# Fitting a helical minibinder to CpaE

A surface that mixes oily side chains with acidic ones poses a double problem: a binder has to cover the hydrophobic groups while leaving the charges beside them with water or a polar partner. This site on the pilus assembly protein CpaE from Brachybacterium is such a surface, built from strands and loops.

Target sequence: MIDIDVARRLRDAGLTWEPSDGDLFAVDTELLRDDAFMLSSMVIERGLGRHGERIFKFNGTTEWALDSIEQHEAIWIPREEQLREALGPAFRSLELREDGHHTVRFRAGPDGAQQEVSAPSAEDAYAGALLVALTAA

Starting binder, 69 residues: NRERKKREVEIAYYLLKAYVDYEYKVNPSDNLEKIEEAYEYVKLLKKYKDAGDYDLAVEYFFKFREVVQ

This is the structural model for those sequences.
Amino acid sequence: MIDIDVARRLRDAGLTWEPSDGDLFAVDTELLRDDAFMLSSMVIERGLGRHGERIFKFNGTTEWALDSIEQHEAIWIPREEQLREALGPAFRSLELREDGHHTVRFRAGPDGAQQEVSAPSAEDAYAGALLVALTAA
Amino acid sequence: NRERKKREVEIAYYLLKAYVDYEYKVNPSDNLEKIEEAYEYVKLLKKYKDAGDYDLAVEYFFKFREVVQ
């Protein structure tokens, strides 16, 4: 799971969320912003995020979440495949380096300049790349 | 401010209520005492939320987090 603060930055940079079953989110309030919730009618075991964040199982449909929480109050926490999909045609390559880091290369900004982001995981490299792409637009 | 506190406590109630209702349905025998304690804190959170005592409602939110760890 990416850092909730990174997810908030993605939202603020213009990433939109179409809620669906199995999606993770946080609530953008001082009380709740450190807790991740999952939209699910299915059982998924409780786990810790990579940074010790708690994930609460949330037995609710996407309609329940939309009725109870305003979209601007929610912070979508995209999965790796969702981050890669959101990067879309800007994506060029993912490289696993010999030091174990992942480098995402992509094109961003009005001139389409090639850029790269490296991180210890592909998930974090995709998140960094997407943030650059959204803020350069 | 008081409207911000009210809103965040309202959201907390919805999320915590949904959590304990689910846990009670699917895992009642494994952690019954723990689930019942968590459910009591959700009830108290709601009670003080409805009474407009948002600081006390927040105290029961933190008690809930501690017990479900």
């Amino acid at each position: 799971m990416i850092d909730i603060d990174v997810a908030r930055r993605l939202r603020d940079a213009g990433l939109t969320w179409e809620p669906s079953d199995g999606d993770l989110f946080a609530v953008d309030t001082e009380l709740l912003r450190d807790d991740a919730f999952m939209l699910s009618s299915m059982v998924i075991e409780r786990g810790l995020g990579r940074h010790g964040e708690r994930i609460f199982k949330f037995n609710g449909t996407t309609e329940w979440a939309l009725d109870s929480i305003e979209q601007h109050e929610a912070i979508w926490i995209p999965r790796e495949e969702q981050l890669r999909e959101a990067l879309g045609p800007a994506f060029r390559s993912l490289e696993l380096r010999e030091d174990g880091h992942h480098t995402v290369r992509f094109r961003a900004g009005p001139d389409g300049a090639q850029q790269e982001v490296s991180a210890p995981s592909a998930e974090d490299a995709y998140a960094g790349a997407l943030l650059v792409a959204l803020t350069a637009a | 401010n008081r409207e911000r506190k009210k809103r965040e406590v309202e959201i907390a109630y919805y999320l915590l209520k949904a959590y304990v209702d689910y846990e009670y349905k699917v895992n009642p025998s494994d952690n019954l005492e723990k689930i019942e304690e968590a459910y009591e804190y959700v009830k108290l959170l709601k009670k003080y939320k409805d009474a407009g005592d948002y600081d006390l409602a927040v105290e029961y939110f933190f008690k809930f987090r501690e017990v479900v760890q």

All structures and outcomes here are predicted by computation, and none is measured.

At the start, binder helix 1 lays I11, L15 and A18 across a hydrophobic patch that includes target V27, L32, F37, F58 and I69. Helix 3 meets the target loop carrying L31, L32 and D35. Every edit is to the binder, and each trial is compared with the reference, the best design so far.

## Along helix 1

Trial 1. What follows from K25→I, late in helix 1?

Result: The variant scores above the starting design and becomes the reference. The lysine only grazes target N59, and the isoleucine has no consistent partner, so local contacts do not explain the gain. The binder shifts: its E8 gains a hydrogen bond to target T29 and its L16 meets target F37, while some other packing is lost.

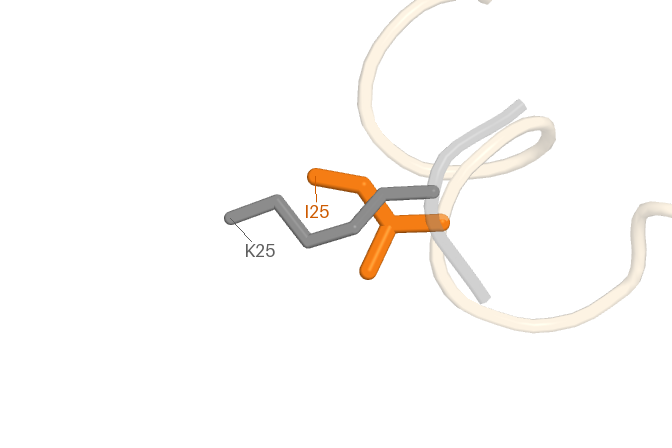
K25→I, old side chain gray and new orange, with the old binder laid onto the new pose and no target residue (blue in other close-ups) near enough to draw. Here and below, any dashes link polar atoms that lie close in one sampled model; the discussion ignores those that don't recur across predictions.

Trial 2. How does A12→V fare?

Result: It is a poorer predicted binder, so A12 stays. Alanine lightly brushes target L31 and L32, whereas valine packs against both. However, the pose moves, costing the hydrogen bond from binder E8 to target T29 and the contact of binder L16 with target F37. The branched side chain may need more room than this spot offers.

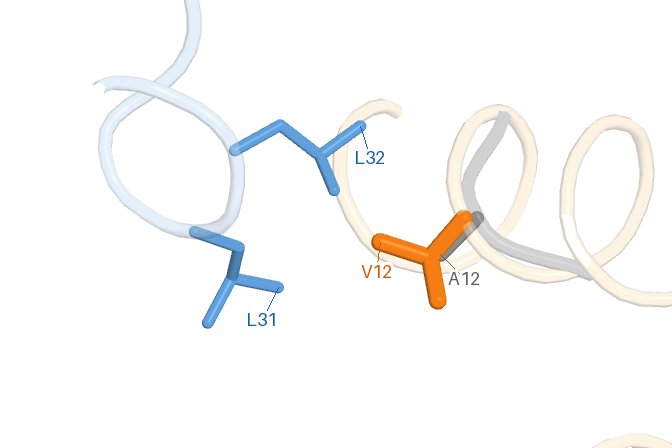
A12→V beside target L31 and L32, with the old binder laid onto the new pose.

## The leucine loop and the aromatic patch

Trial 3. What does F61→Y do in helix 3?

Result: The edit is predicted to stabilize the complex and is kept. Tyrosine preserves the ring's packing against target L31 and L32 and adds a hydrogen bond to target D35. One side chain thus appears to serve both the oily and the acidic parts of the loop.

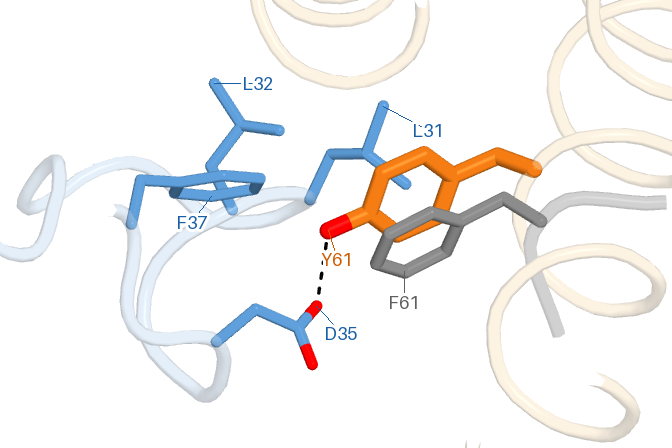
F61→Y with target L31, L32, D35 and F37.

Trial 4. How do Y14→G, L15→V and V58→F fare together?

Result: The variant scores far below the reference and is dropped. In the reference, binder Y14 rests on target T61 and W64, binder L15 on target F25, F37 and A65, and binder V58 on target L31. The variant cannot be placed reliably. Glycine and valine offer less packing surface and favor helices less, a plausible cause, but no edit can be singled out.

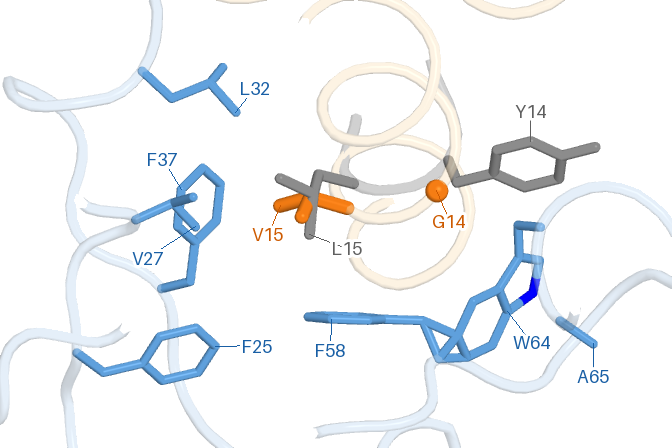
L15→V and Y14→G with target F25, F37, F58, W64 and A65.

Trial 5. What is the effect of R65→N in helix 3?

Result: It is computed to be unfavorable, and R65 remains. Arginine forms a salt bridge with target D35, which the shorter, neutral asparagine reduces to a hydrogen bond. Pairing the charge seems to matter here.

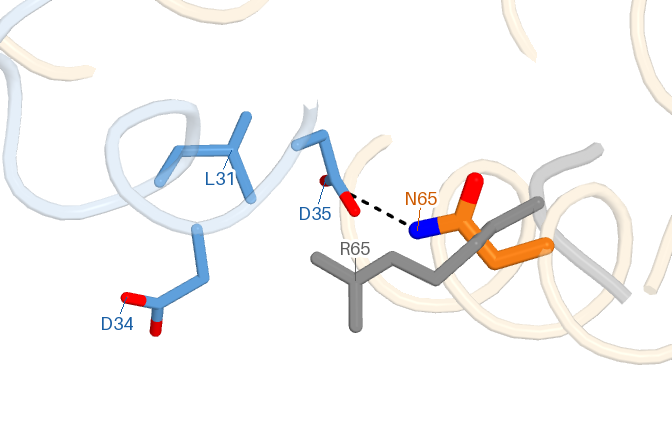
R65→N with target L31, D34 and D35.

Trial 6. What comes of combining V9→M, Y14→L and Y48→A?

Result: This is a better predicted binder, and all three edits are carried forward. Methionine packs against target L31, which valine hardly reaches. Position 14 trades target T61 and W64 for F58, D67 and S68. Position 48, in helix 2, has no lasting target contact in either form. As the pose shifts, binder E8, I11 and L15 pick up target L32, V27 and F58, respectively. Helix 1 may be seated better, though the trial does not divide the credit.

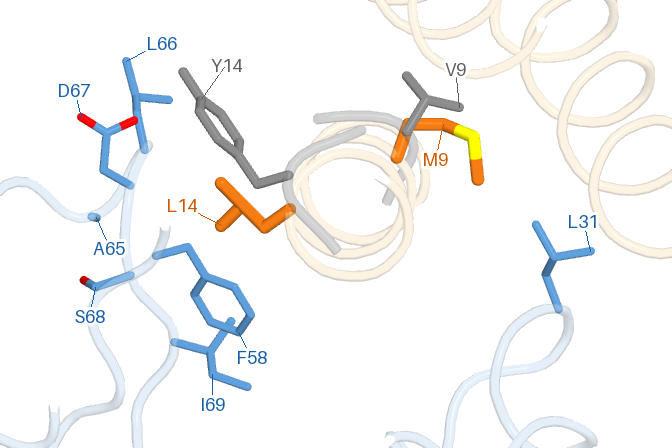
Y14→L and V9→M with target L31, F58, D67 and S68.

Trial 7. What happens when L14→Y, I25→K and Y61→F restore three starting residues?

Result: The set is predicted to be very harmful and is discarded. Tyrosine 14 leans on target W64 instead of F58, D67 and S68. Binder I25 by now touches target M42, a contact lysine lacks, and phenylalanine 61 cannot hydrogen bond to target D35. Any of these losses could contribute.

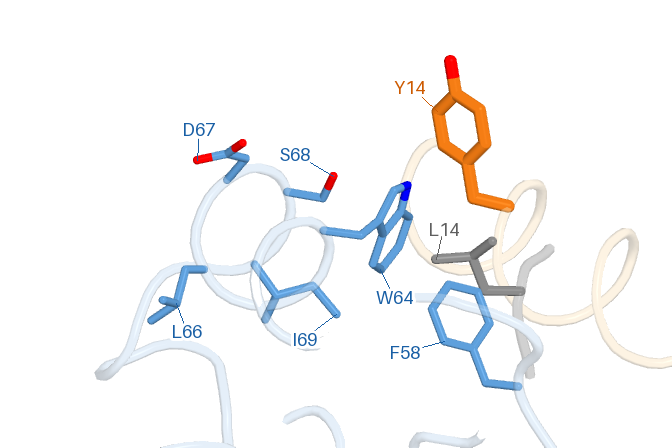
L14→Y with target F58, W64, D67 and S68.

## Around target L31 and M42

Trial 8. How does F62→K, in helix 3, compare with the reference?

Result: It scores above the reference and replaces it. Like phenylalanine, lysine lies against target L31, presumably using its hydrocarbon stem while the charged tip stays in water. Binder Y61 now also packs against target D35, and binder R65 gains a hydrogen bond to the backbone of target L31. The benefit may come through these neighbors.

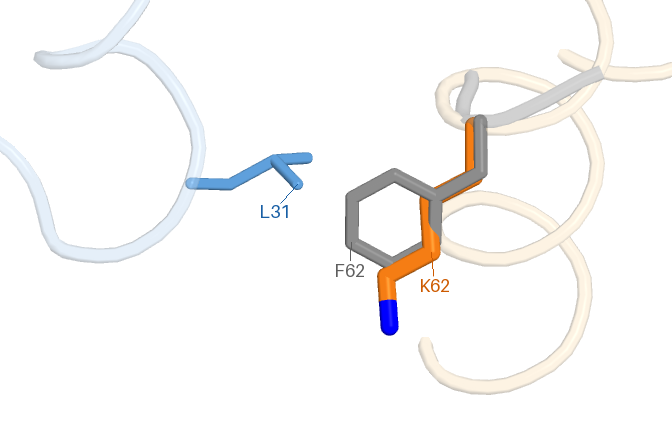
F62→K beside target L31.

Trial 9. What does I25→W do?

Result: It is predicted to destabilize the complex greatly, so I25 stays. Isoleucine rests on target M42, while tryptophan finds no stable partner. Hydrophobicity alone is apparently not enough, and the broad ring may fit poorly, although the lost contact hardly explains so large a drop.

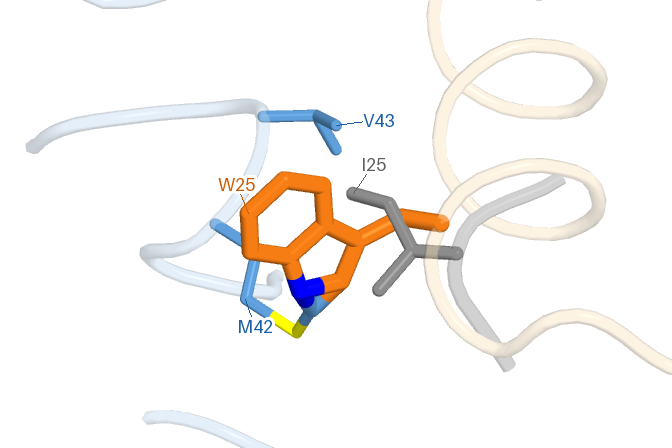
I25→W near target M42 and V43.

Trial 10. How does Y61→F fare on its own?

Result: The variant scores below the reference, which keeps Y61. Phenylalanine still covers target L31 and L32 but loses both the packing and the hydrogen bond with target D35. Since the residues differ only by a hydroxyl, that group is the likely source of tyrosine's advantage.

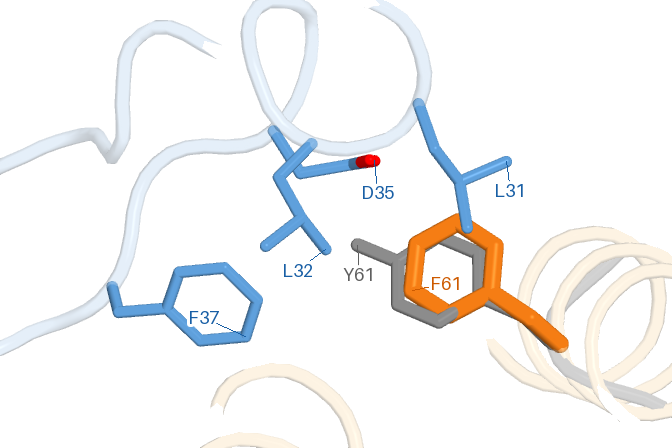
Y61→F with target L31, L32, D35 and F37.

Trial 11. What about Y61→L?

Result: This is a far poorer predicted binder and is set aside. Leucine touches target L31 but gives up L32 and D35. Binder A12 also replaces binder E8 against target L32. The loss exceeds that with phenylalanine, suggesting that the ring's reach across both target leucines matters along with the hydroxyl.

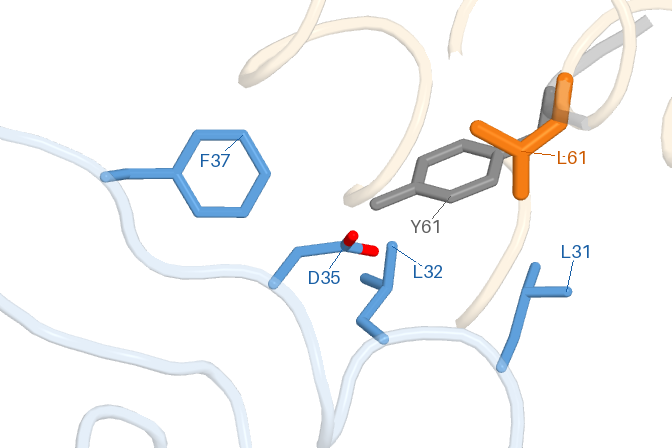
Y61→L with target L31, L32, D35 and F37.

Trial 12. What follows from M9→R in helix 1?

Result: The edit is computed to be highly unfavorable, and M9 is retained. Methionine lies against target L31, but the arginine variant has no dependable pose from which to read contacts. Both valine and methionine allow a defined complex, so a charge may be poorly tolerated at this position.

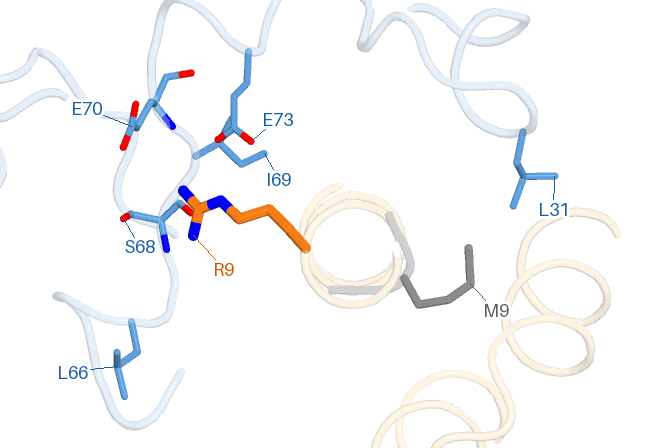
M9→R, laid onto the earlier design's pose, with target L31, I69, E70 and E73.

Trial 13. How does the design respond to Y61→K?

Result: It scores far below the reference, so tyrosine stays. Lysine forms a salt bridge with target D35, packs against target L31 and hydrogen bonds to its backbone. Yet position 61 and binder E8 both lose target L32, and binder R65 loses its own bond to that backbone. The lysine may merely compete for partners that R65 already serves, while sacrificing the ring's packing.

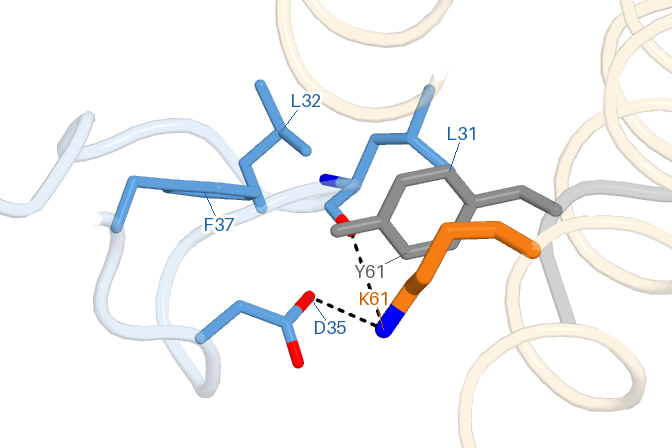
Y61→K with target L31, L32, D35 and F37.

## The middle of helix 1 and the target strands

Trial 14. What does L14→Y do by itself?

Result: It is predicted to be very harmful, and L14 is kept. Tyrosine returns to target T61 and W64, leaving F58, D67 and S68. The pose shifts, and binder E8, I11 and L15 lose the contacts they gain in trial 6. This isolates position 14 and suggests that leucine helps set how the whole helix lies.

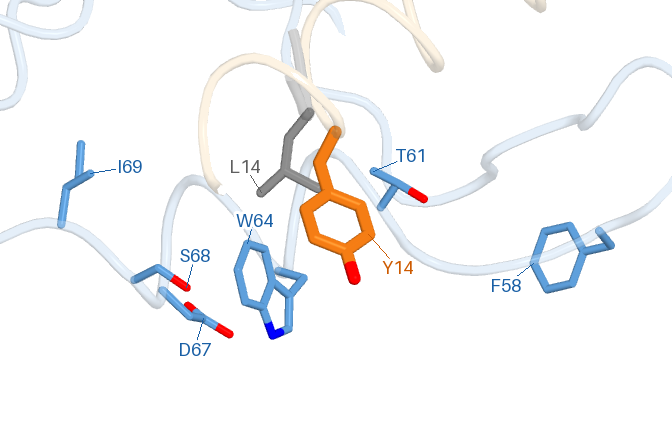
L14→Y with target F58, T61, W64, D67 and S68.

Trial 15. What is the effect of A18→Q?

Result: The variant is a much poorer predicted binder and is not adopted. Alanine nestles against target V43, I44 and F58, whereas glutamine only skims target M38, S40 and M42. The binder moves, and its R4 gains a salt bridge with target E30, but its E8, I11 and L14 each lose packing. A long polar side chain probably cannot fit the hydrophobic space that holds a methyl group.

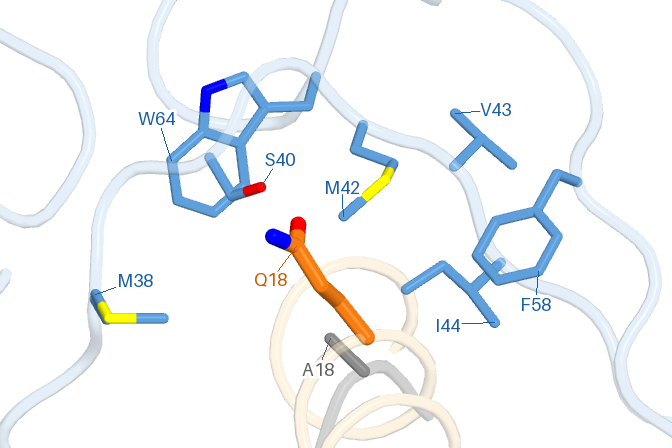
A18→Q with target M38, S40, M42, V43, I44 and F58.

Trial 16. How does I11→T fare?

Result: It is predicted to destabilize the complex strongly, so I11 remains. Threonine keeps contact with target L32 and I69 but no longer reaches V27. It branches like isoleucine, so the likely costs are its shorter reach and a hydroxyl placed among oily groups.

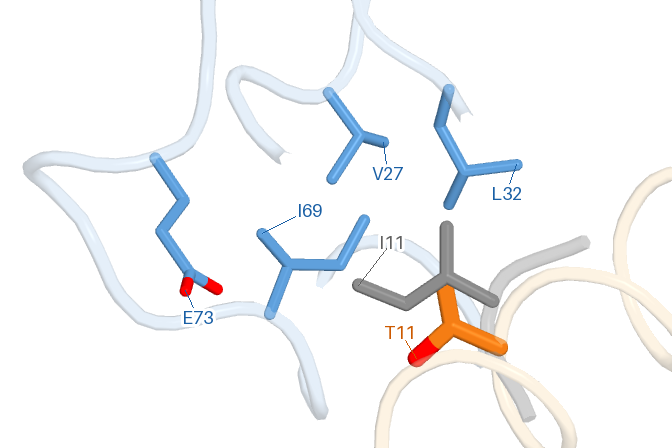
I11→T with target V27, L32, I69 and E73.

Trial 17. What comes of K5→E, L15→Y and Y61→F together?

Result: The combination scores far below the reference and is dropped. Beforehand, binder K5 grazes target E30, binder L15 sits against target F25, F37 and F58, and binder Y61 bonds to target D35. Afterward, no reliable pose emerges. Y61→F is unfavorable alone, while glutamate might repel target E30 and tyrosine might crowd the phenylalanines, but their shares cannot be separated.

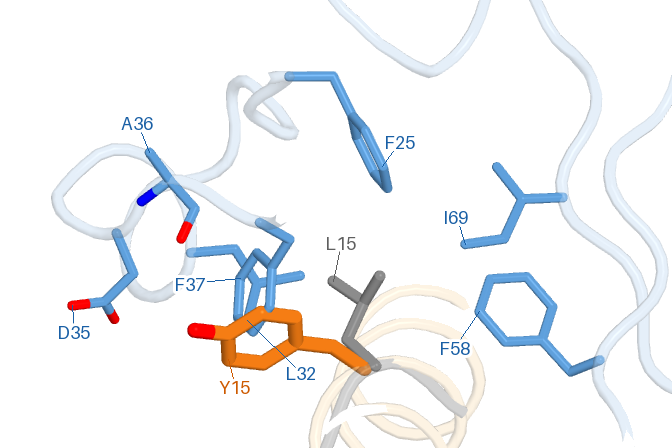
L15→Y, laid onto the earlier design's pose, with target F25, F37 and F58.

## The whole interface

The best design is the reference set in trial 8, which scores far above the start. It carries V9→M, Y14→L, K25→I, Y48→A, F61→Y and F62→K.

Final sequence: NRERKKREMEIAYLLLKAYVDYEYIVNPSDNLEKIEEAYEYVKLLKKAKDAGDYDLAVEYYKKFREVVQ

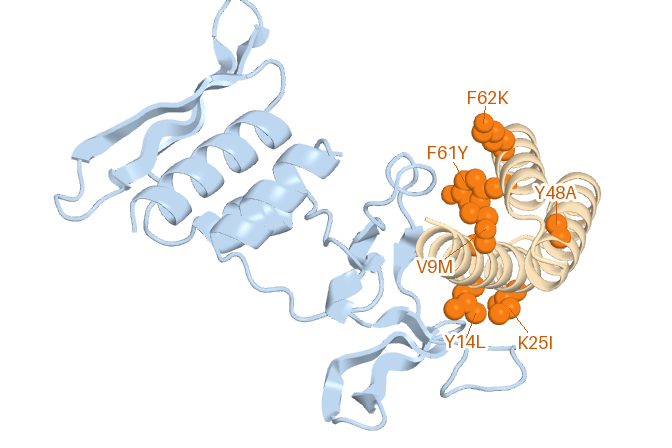
The final complex, with the target pale blue, the binder pale orange and side chains that differ from the start as orange spheres.

On helix 1, the predictions favor nonpolar side chains of closely matched size: isoleucine at 11 for target V27, L32 and I69, leucine at 14 for target F58, D67 and S68, and alanine at 18 for target V43, I44 and F58. Binder L15 meets the target's phenylalanine cluster, although it is never edited alone. Methionine at 9 and isoleucine at 25 extend this face to target L31 and M42. Binder R7 and E8, both untested, add a salt bridge to target E73 and a hydrogen bond to target T29.

On helix 3, the predictions favor tyrosine at 61, which covers target L31 and L32 while bonding to D35, and arginine at 65 to pair with the same aspartate. At 62, lysine is preferred to phenylalanine.

They argue against extra bulk such as valine at 12, tyrosine at 14 or tryptophan at 25, against the polar or charged replacements tried at 9, 11 and 18, and against giving up the ring at 61, even for a salt bridge.